The target was a type II toxin-antitoxin system PemK/MazF family toxin from Acetobacteraceae.

Target sequence: MRRGDIVLIADRGGGDYAGKPRPAVIVQSELFPETNSITLCLLTTHMSGAPLLRVAVEPGERSGLRNTSHIQIEKLTTIRRDRVAATIGRISTEESLALNRSLAVFLGFG

Starting nanobody, numbered sequentially along the chain: QVQLVESGGGLVQAEGSLRLSCLVSGDISSTAALGWYRQAPGKQREFVARIIRSGDTDYADSVRGRFTISKDNSKKTLYLQMGSLQPEDTAVYYCRLGDSRSYWGQGTQVTVSS

Predicted complex (target, then binder):
Amino acid sequence: MRRGDIVLIADRGGGDYAGKPRPAVIVQSELFPETNSITLCLLTTHMSGAPLLRVAVEPGERSGLRNTSHIQIEKLTTIRRDRVAATIGRISTEESLALNRSLAVFLGFG
Amino acid sequence: QVQLVESGGGLVQAEGSLRLSCLVSGDISSTAALGWYRQAPGKQREFVARIIRSGDTDYADSVRGRFTISKDNSKKTLYLQMGSLQPEDTAVYYCRLGDSRSYWGQGTQVTVSS
């Protein structure tokens, strides 16, 4: 797993039965493979909120996504590595650049 | 190195059934998704079905309820059971292993006659 991979996260809700896995983009650097967790941003097909909090990702063979999706910058989430059920694709170079800009703004890097 | 070999395509009558197989060989990631795509004449290649390590599946809306993806890990084989076939299902069907490197089979032709 490396930054830019599009993954499916297994749903393990306590009262929930096996739900549909959720898509996400790995944002953690591959320089830290030793961590028990991995940091990612969730993907959604719903358009909402401020444009700076959403980065569009095209569907298709590269991404493995069926519908245009958006990286939710504010849904920066750290989960156990064993919750990653599949790698289905990657974001493009252009999408990665947009992700970098949006994360920098959101996290207050100057 | 990964190889994917599809088989089971052919000519079938409308409302018929067909089972596609994909033999997977080589070193593959345990989290790599396995799936089927298809390309009809004059159209772009489109997603059909996917199965992940947990056994969870996903289907294109056009095939949901008619097609079933499954795998047999002991035989290293991915299956697509296609039922209630219609002429619109005519396409070359491709097996795909998706990870950081996408691997594709050569494709198998499915032709559904009316």
């Amino acid at each position: 797993m490396r930054r830019g991979d599009i993954v499916l996260i297994a749903d393990r809700g306590g009262g929930d039965y096996a739900g549909k896995p959720r898509p996400a983009v790995i944002v953690q650097s591959e320089l830290f493979p030793e961590t028990n967790s991995i940091t990612l941003c969730l993907l959604t097909t719903h358009m909402s909120g401020a444009p700076l909090l959403r980065v569009a990702v095209e569907p298709g063979e590269r991404s493995g996504l069926r519908n245009t999706s958006h990286i939710q910058i504010e849904k920066l989430t750290t989960i156990r590595r064993d919750r990653v059920a599949a790698t289905i694709g990657r974001i493009s170079t252009e999408e990665s650049l947009a992700l970098n800009r949006s994360l920098a703004v959101f996290l207050g890097f100057g | 190195q990964v190889q994917l070999v599809e088989s089971g395509g052919g000519l079938v009558q409308a409302e018929g059934s067909l089972r596609l197989s994909c033999l997977v060989s080589g070193d593959i990631s345990s989290t790599a998704a396995l799936g089927w795509y298809r390309q009809a004449p004059g159209k772009q290649r489109e997603f059909v079905a996917r199965i992940i390590r947990s056994g969870d599946t996903d289907y294109a809306d056009s095939v949901r309820g008619r097609f079933t993806i499954s795998k047999d890990n002991s035989k290293k084989t991915l299956y697509l059971q296609m039922g209630s076939l219609q002429p619109e299902d005519t396409a070359v069907y491709y097996c795909r292993l998706g990870d950081s490197r996408s691997y594709w089979g050569q494709g198998t032709q499915v032709t559904v006659s009316s």

No binding was measured; all structures and outcomes described here came from computational prediction.

## Trial 1: Y59Q + D99Y

The Y59Q + D99Y variant was predicted to bind far more weakly than the incumbent, the starting nanobody. In the binder's CDR2, Y59 had hydrogen-bonded through its backbone to target R66, while D99 in CDR3 only grazed target T87. The variant could not be placed reliably, and neither change could be blamed alone.

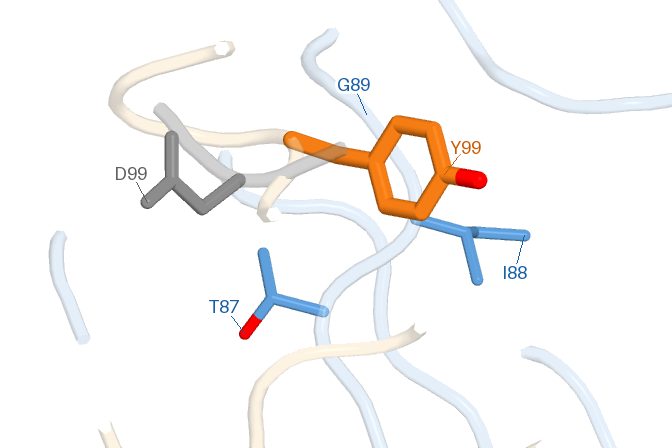
D99Y near target T87, I88 and G89, with the old side chain gray, the new one orange and target residues blue. Dashes in these pictures mark polar contacts in a single prediction; a bond that most other predictions lack is treated as absent in the text.

## Trial 2: I52S

Following I52S, the binder was expected to hold the target much less tightly. I52 in CDR2 had rested against target L8 and A86, and with serine no dependable binding geometry emerged. A small polar side chain was probably a poor cover for this hydrophobic patch.

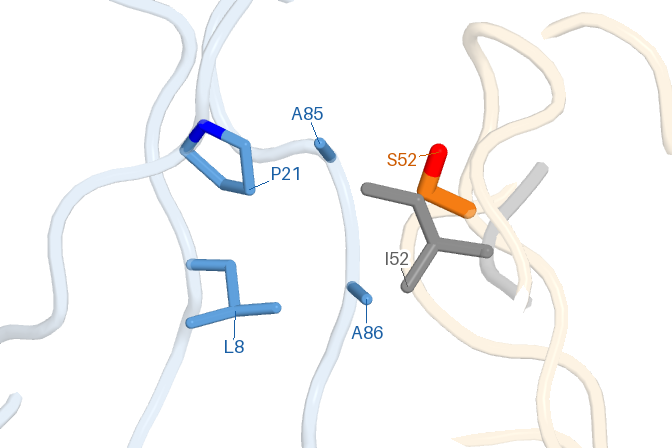
I52S beside target L8, P21, A85 and A86.

## Trial 3: D58N + S100A

D58N + S100A yielded a looser binder in the model. D58 in CDR2 had formed a salt bridge with target R66, and S100 in CDR3 a hydrogen bond with target D5. The changes removed the charge and the hydroxyl behind those interactions, leaving the placement uncertain. Either loss could have contributed.

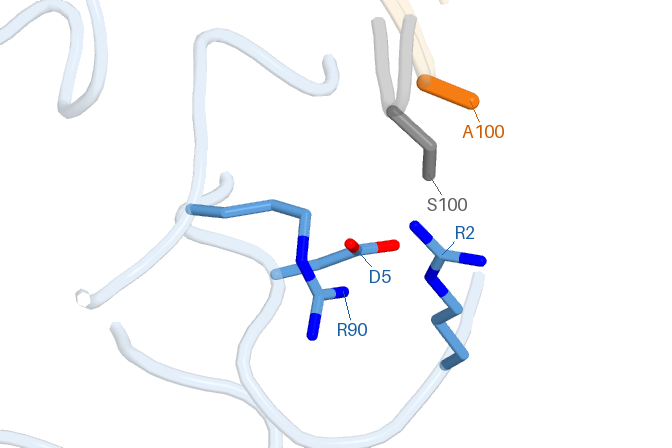
S100A near target R2, D5 and R90.

## Trial 4: D58Y

Against the incumbent, D58Y was computed to bind far more weakly. Aspartate had both lain against target R66 and paired with its charge. Tyrosine can stack on arginine, but no reliable complex resulted, suggesting that a neutral ring could not replace the carboxylate.

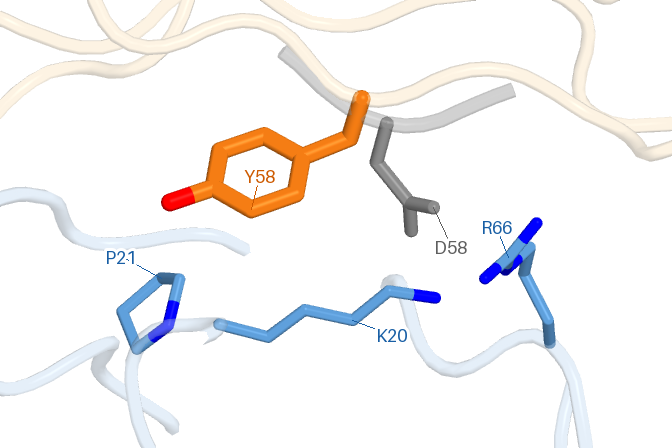
D58Y beside target K20 and R66.

## Trial 5: R50H + S100V

After R50H + S100V, predicted binding fell sharply. R50 in CDR2 had hydrogen-bonded to the backbone of target G64 and leaned on target I88. Histidine lacks arginine's reach, and valine at 100 could not keep the hydrogen bond to target D5. The variant's position was unresolved, as was each change's share of the loss.

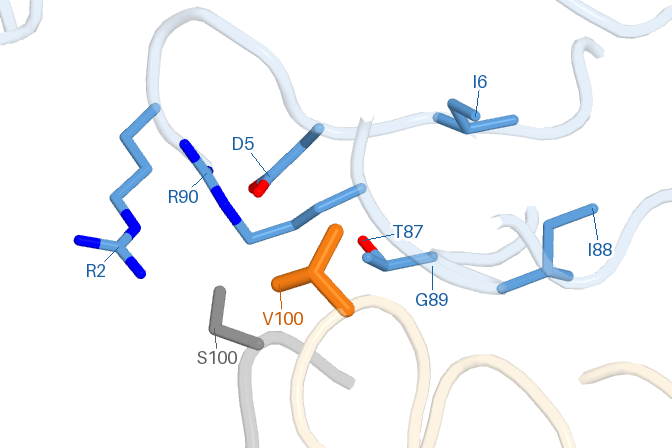
S100V with target R2, D5, I6, T87, I88, G89 and R90, the variant laid onto the earlier design's pose.

## Trial 6: S100V

S100V alone gave a much looser binder in the prediction, with no trustworthy docking arrangement. It could therefore account for the previous loss without R50H. A branched hydrophobic group probably suited the charged surroundings of target D5 less well than serine's small hydroxyl.

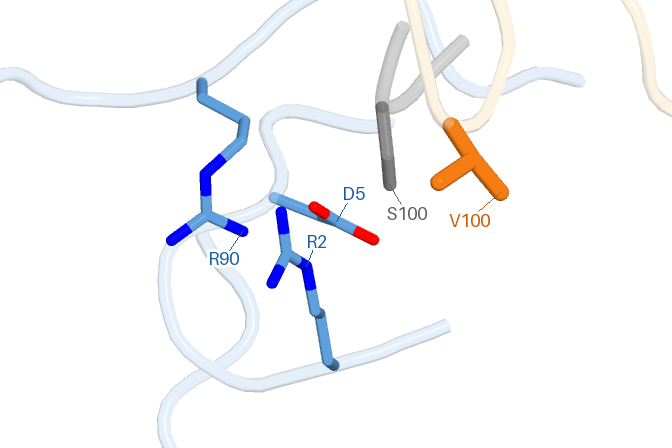
S100V near target R2, D5 and R90, superimposed on the earlier design's pose.

## Trial 7: D58L

The D58L variant bound far more weakly than the incumbent in the model and could not be positioned with confidence. Leucine resembles aspartate in shape but cannot form a salt bridge with target R66. Asparagine, tyrosine and leucine had now all appeared in losing variants, pointing to a need for negative charge here.

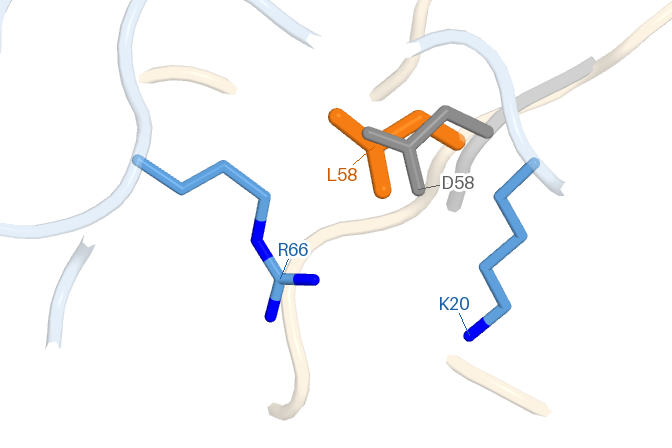
D58L beside target K20 and R66.

## Trial 8: A32L

With A32L, the binder was expected to bind much less tightly. A32 in CDR1 had only brushed target T87, but its neighbor T31 made a backbone-to-backbone hydrogen bond with that residue. Leucine may have crowded this close approach, although the variant's placement was too uncertain to show it.

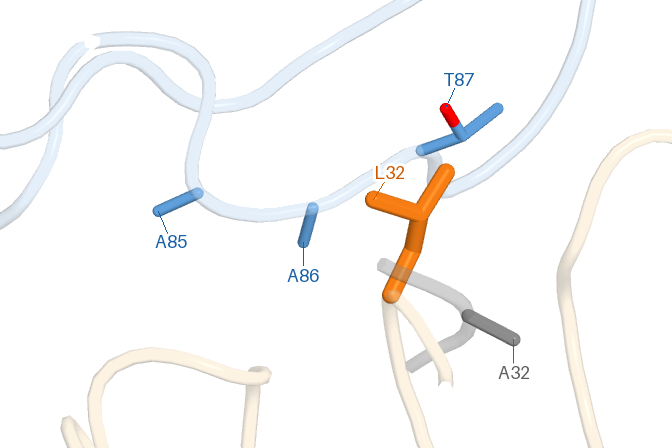
A32L near target A85, A86 and T87, overlaid on the earlier design's pose.

## Trial 9: D56S

D56S yielded a tighter predicted binder and became the incumbent. D56 in CDR2 had pressed against target P21, whereas serine made only glancing contact, so packing did not explain the gain. Removing a charge from beside the nonpolar proline ring may have helped.

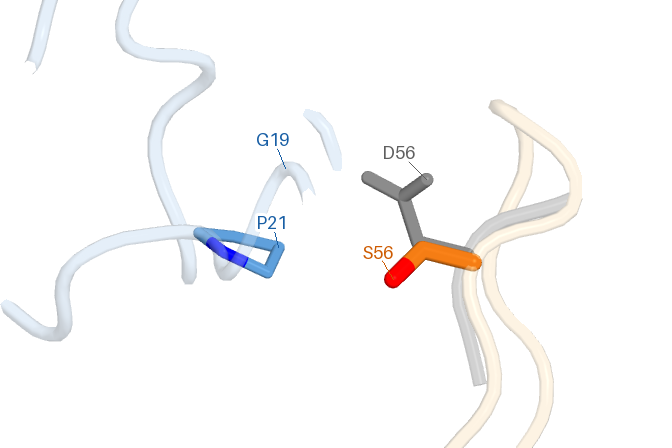
D56S beside target G19 and P21.

## Trial 10: G98F

Compared with the incumbent, G98F was predicted to bind far more tightly, and it was carried forward. Glycine in CDR3 had scarcely reached target T87, but phenylalanine lay across T87, I88 and G89. The binder's T31, A33 and Y37 also gained packing against target A85, I88 and E61, respectively.

The ring probably filled vacant space over the target strand and seated the binder more closely. The hydrogen bond from S100 to target D5 disappeared, so it was dispensable in this setting.

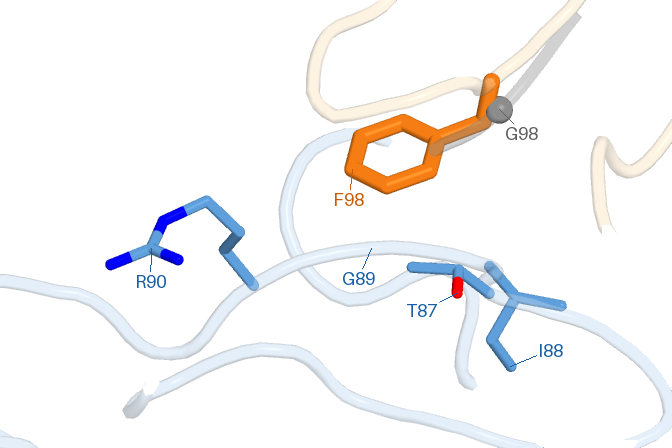
G98F beside target T87, I88, G89 and R90.

## Trial 11: I52L + F98L

Following I52L + F98L, modelled binding was much weaker, and the binder shifted. I52 had contacted target L8, P21 and A86, whereas L52 met P21 and A85. L98 exchanged the ring's packing for a backbone hydrogen bond with target T87, while the binder's T31 lost its own backbone bond to T87 and its packing on A85 and A86. Both positions stayed hydrophobic, so shape apparently mattered at one or both.

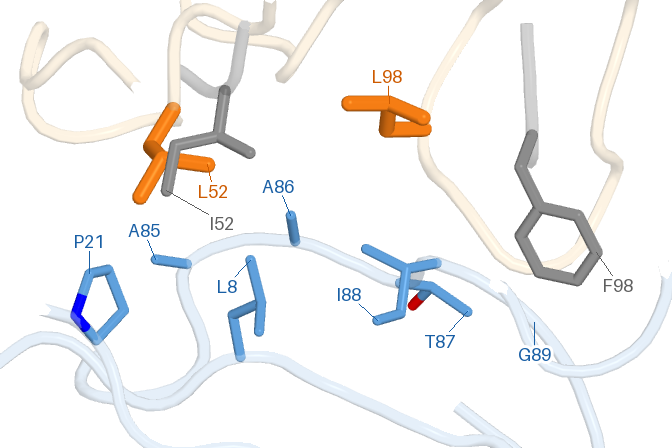
I52L + F98L with target L8, P21, A85, A86, T87, I88 and G89.

## Trial 12: S54N

S54N produced a binder computed to be about equivalent to the incumbent, and it was not kept. S54 in CDR2 had no persistent target contact. Asparagine just reached target A10, and the binder's I52 gained contact with target A85. Position 54 seemed too peripheral for this modest change to matter.

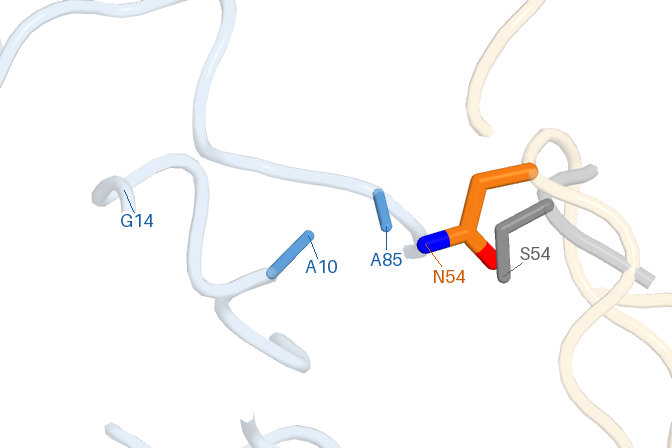
S54N near target A10, G14 and A85.

## Trial 13: R53V + S56Y

The R53V + S56Y variant was predicted to bind more tightly and replaced the incumbent. R53 in CDR2 had hydrogen-bonded to the backbone of target D82 and V84 and rested on A85, while valine made no lasting contact. S56 had by now settled against target P21, and tyrosine covered both K20 and P21.

The binder's T31 lost contact with target A85, and I52 with L8 and P21. An aromatic ring against proline and lysine's aliphatic stem may have outweighed these losses, but neither change was tested alone.

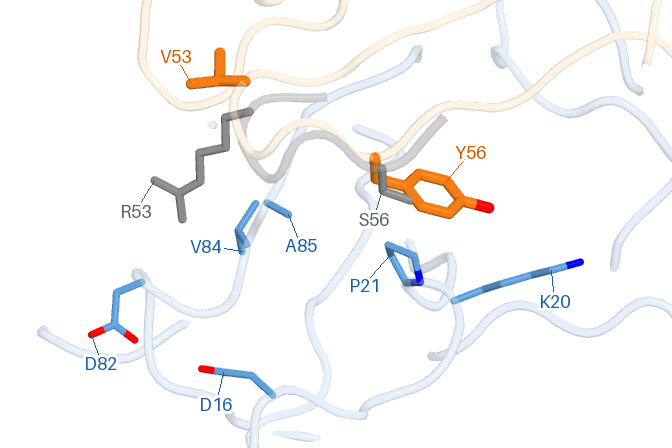
R53V + S56Y with target D16, K20, P21, D82, V84 and A85.

## Trial 14: F98G

After F98G, the binder was expected to bind far less tightly. Packing along target T87, I88 and G89 dwindled to slight contact, and the binder's I52 regaining target L8 did not compensate. This reversal supported the value of the ring at 98 in a second background.

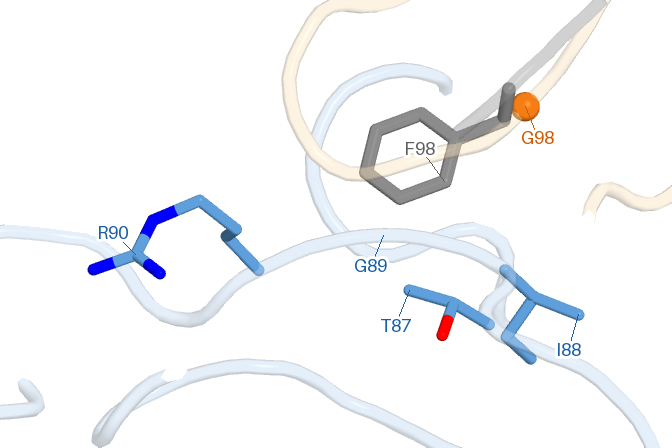
F98G beside target T87, I88, G89 and R90.

## Trial 15: R50W

R50W gave a far looser binder in the model, with no well-defined placement. Arginine had spanned target I88 and the backbone of G64. Tryptophan offered ample hydrophobic surface, but its rigid ring probably could not reproduce that slender, flexible reach to a hydrogen-bond partner.

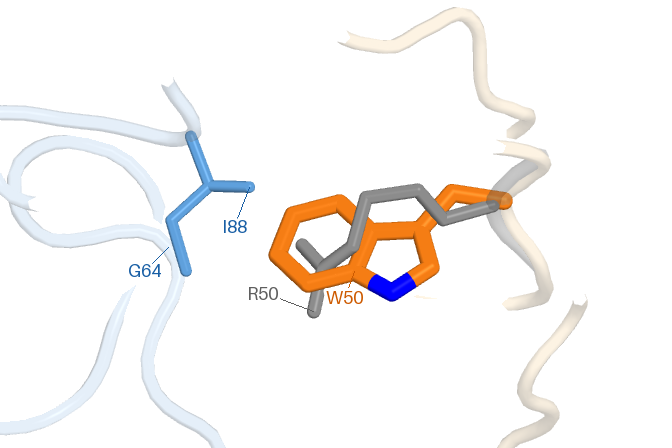
R50W near target G64 and I88, laid onto the earlier design's pose.

## Trial 16: I52S

Relative to the incumbent, I52S was predicted to bind much more weakly. Isoleucine had covered target A85 and A86, which serine hardly reached. The binder's Y37 and R45 lost packing on target E61, and F98 on target T87, despite added hydrogen bonds from T31 to target T87 and S100 to target D5. As in trial 2, hydrophobic bulk at 52 appeared important, here supporting contacts well beyond its own.

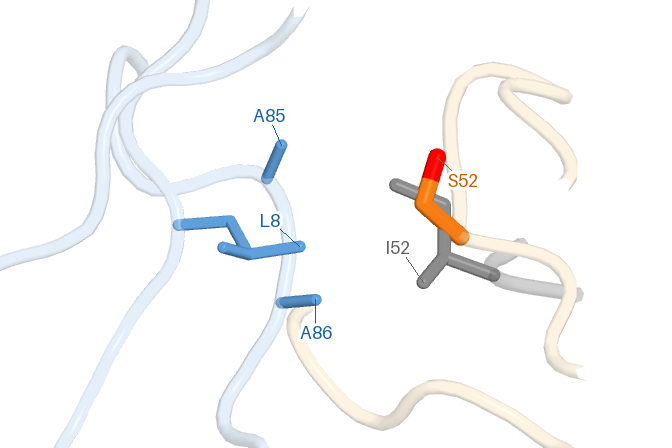
I52S beside target L8, A85 and A86.

## The resulting design

The best design came from trial 13 and differed from the start by R53V + D56Y + G98F. It was predicted to bind far more tightly than the start, with a confidently modelled interface.

Final sequence: QVQLVESGGGLVQAEGSLRLSCLVSGDISSTAALGWYRQAPGKQREFVARIIVSGYTDYADSVRGRFTISKDNSKKTLYLQMGSLQPEDTAVYYCRLFDSRSYWGQGTQVTVSS

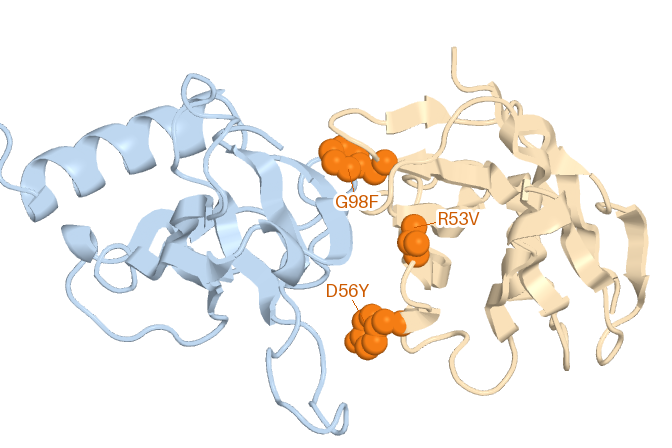
The final complex, with the target pale blue, the binder pale orange and side chains that differ from the start as orange spheres.

The predictions favored close nonpolar coverage of the target strand from A85 to G89. Isoleucine at binder position 52 covered A85 and A86, phenylalanine at 98 covered T87 through G89, and T31 paired with the backbone of T87. Tyrosine at 56 extended the interface to target K20 and P21, though its benefit was seen only together with R53V.

Around this core, the models favored aspartate at 58 facing target R66 and arginine at 50 reaching target G64 and I88. The binder's F47, Y59 and D61 also engaged R66, while Y37, R45, R96 and W104 engaged target E61; of these, only Y59 was varied, and never alone.

The predictions argued against serine at 52, glycine at 98, leucine at both together, neutral replacements for D58, tryptophan at 50, leucine at 32 and valine at 100. Added bulk was favored where it could lie against the target without displacing an existing anchor.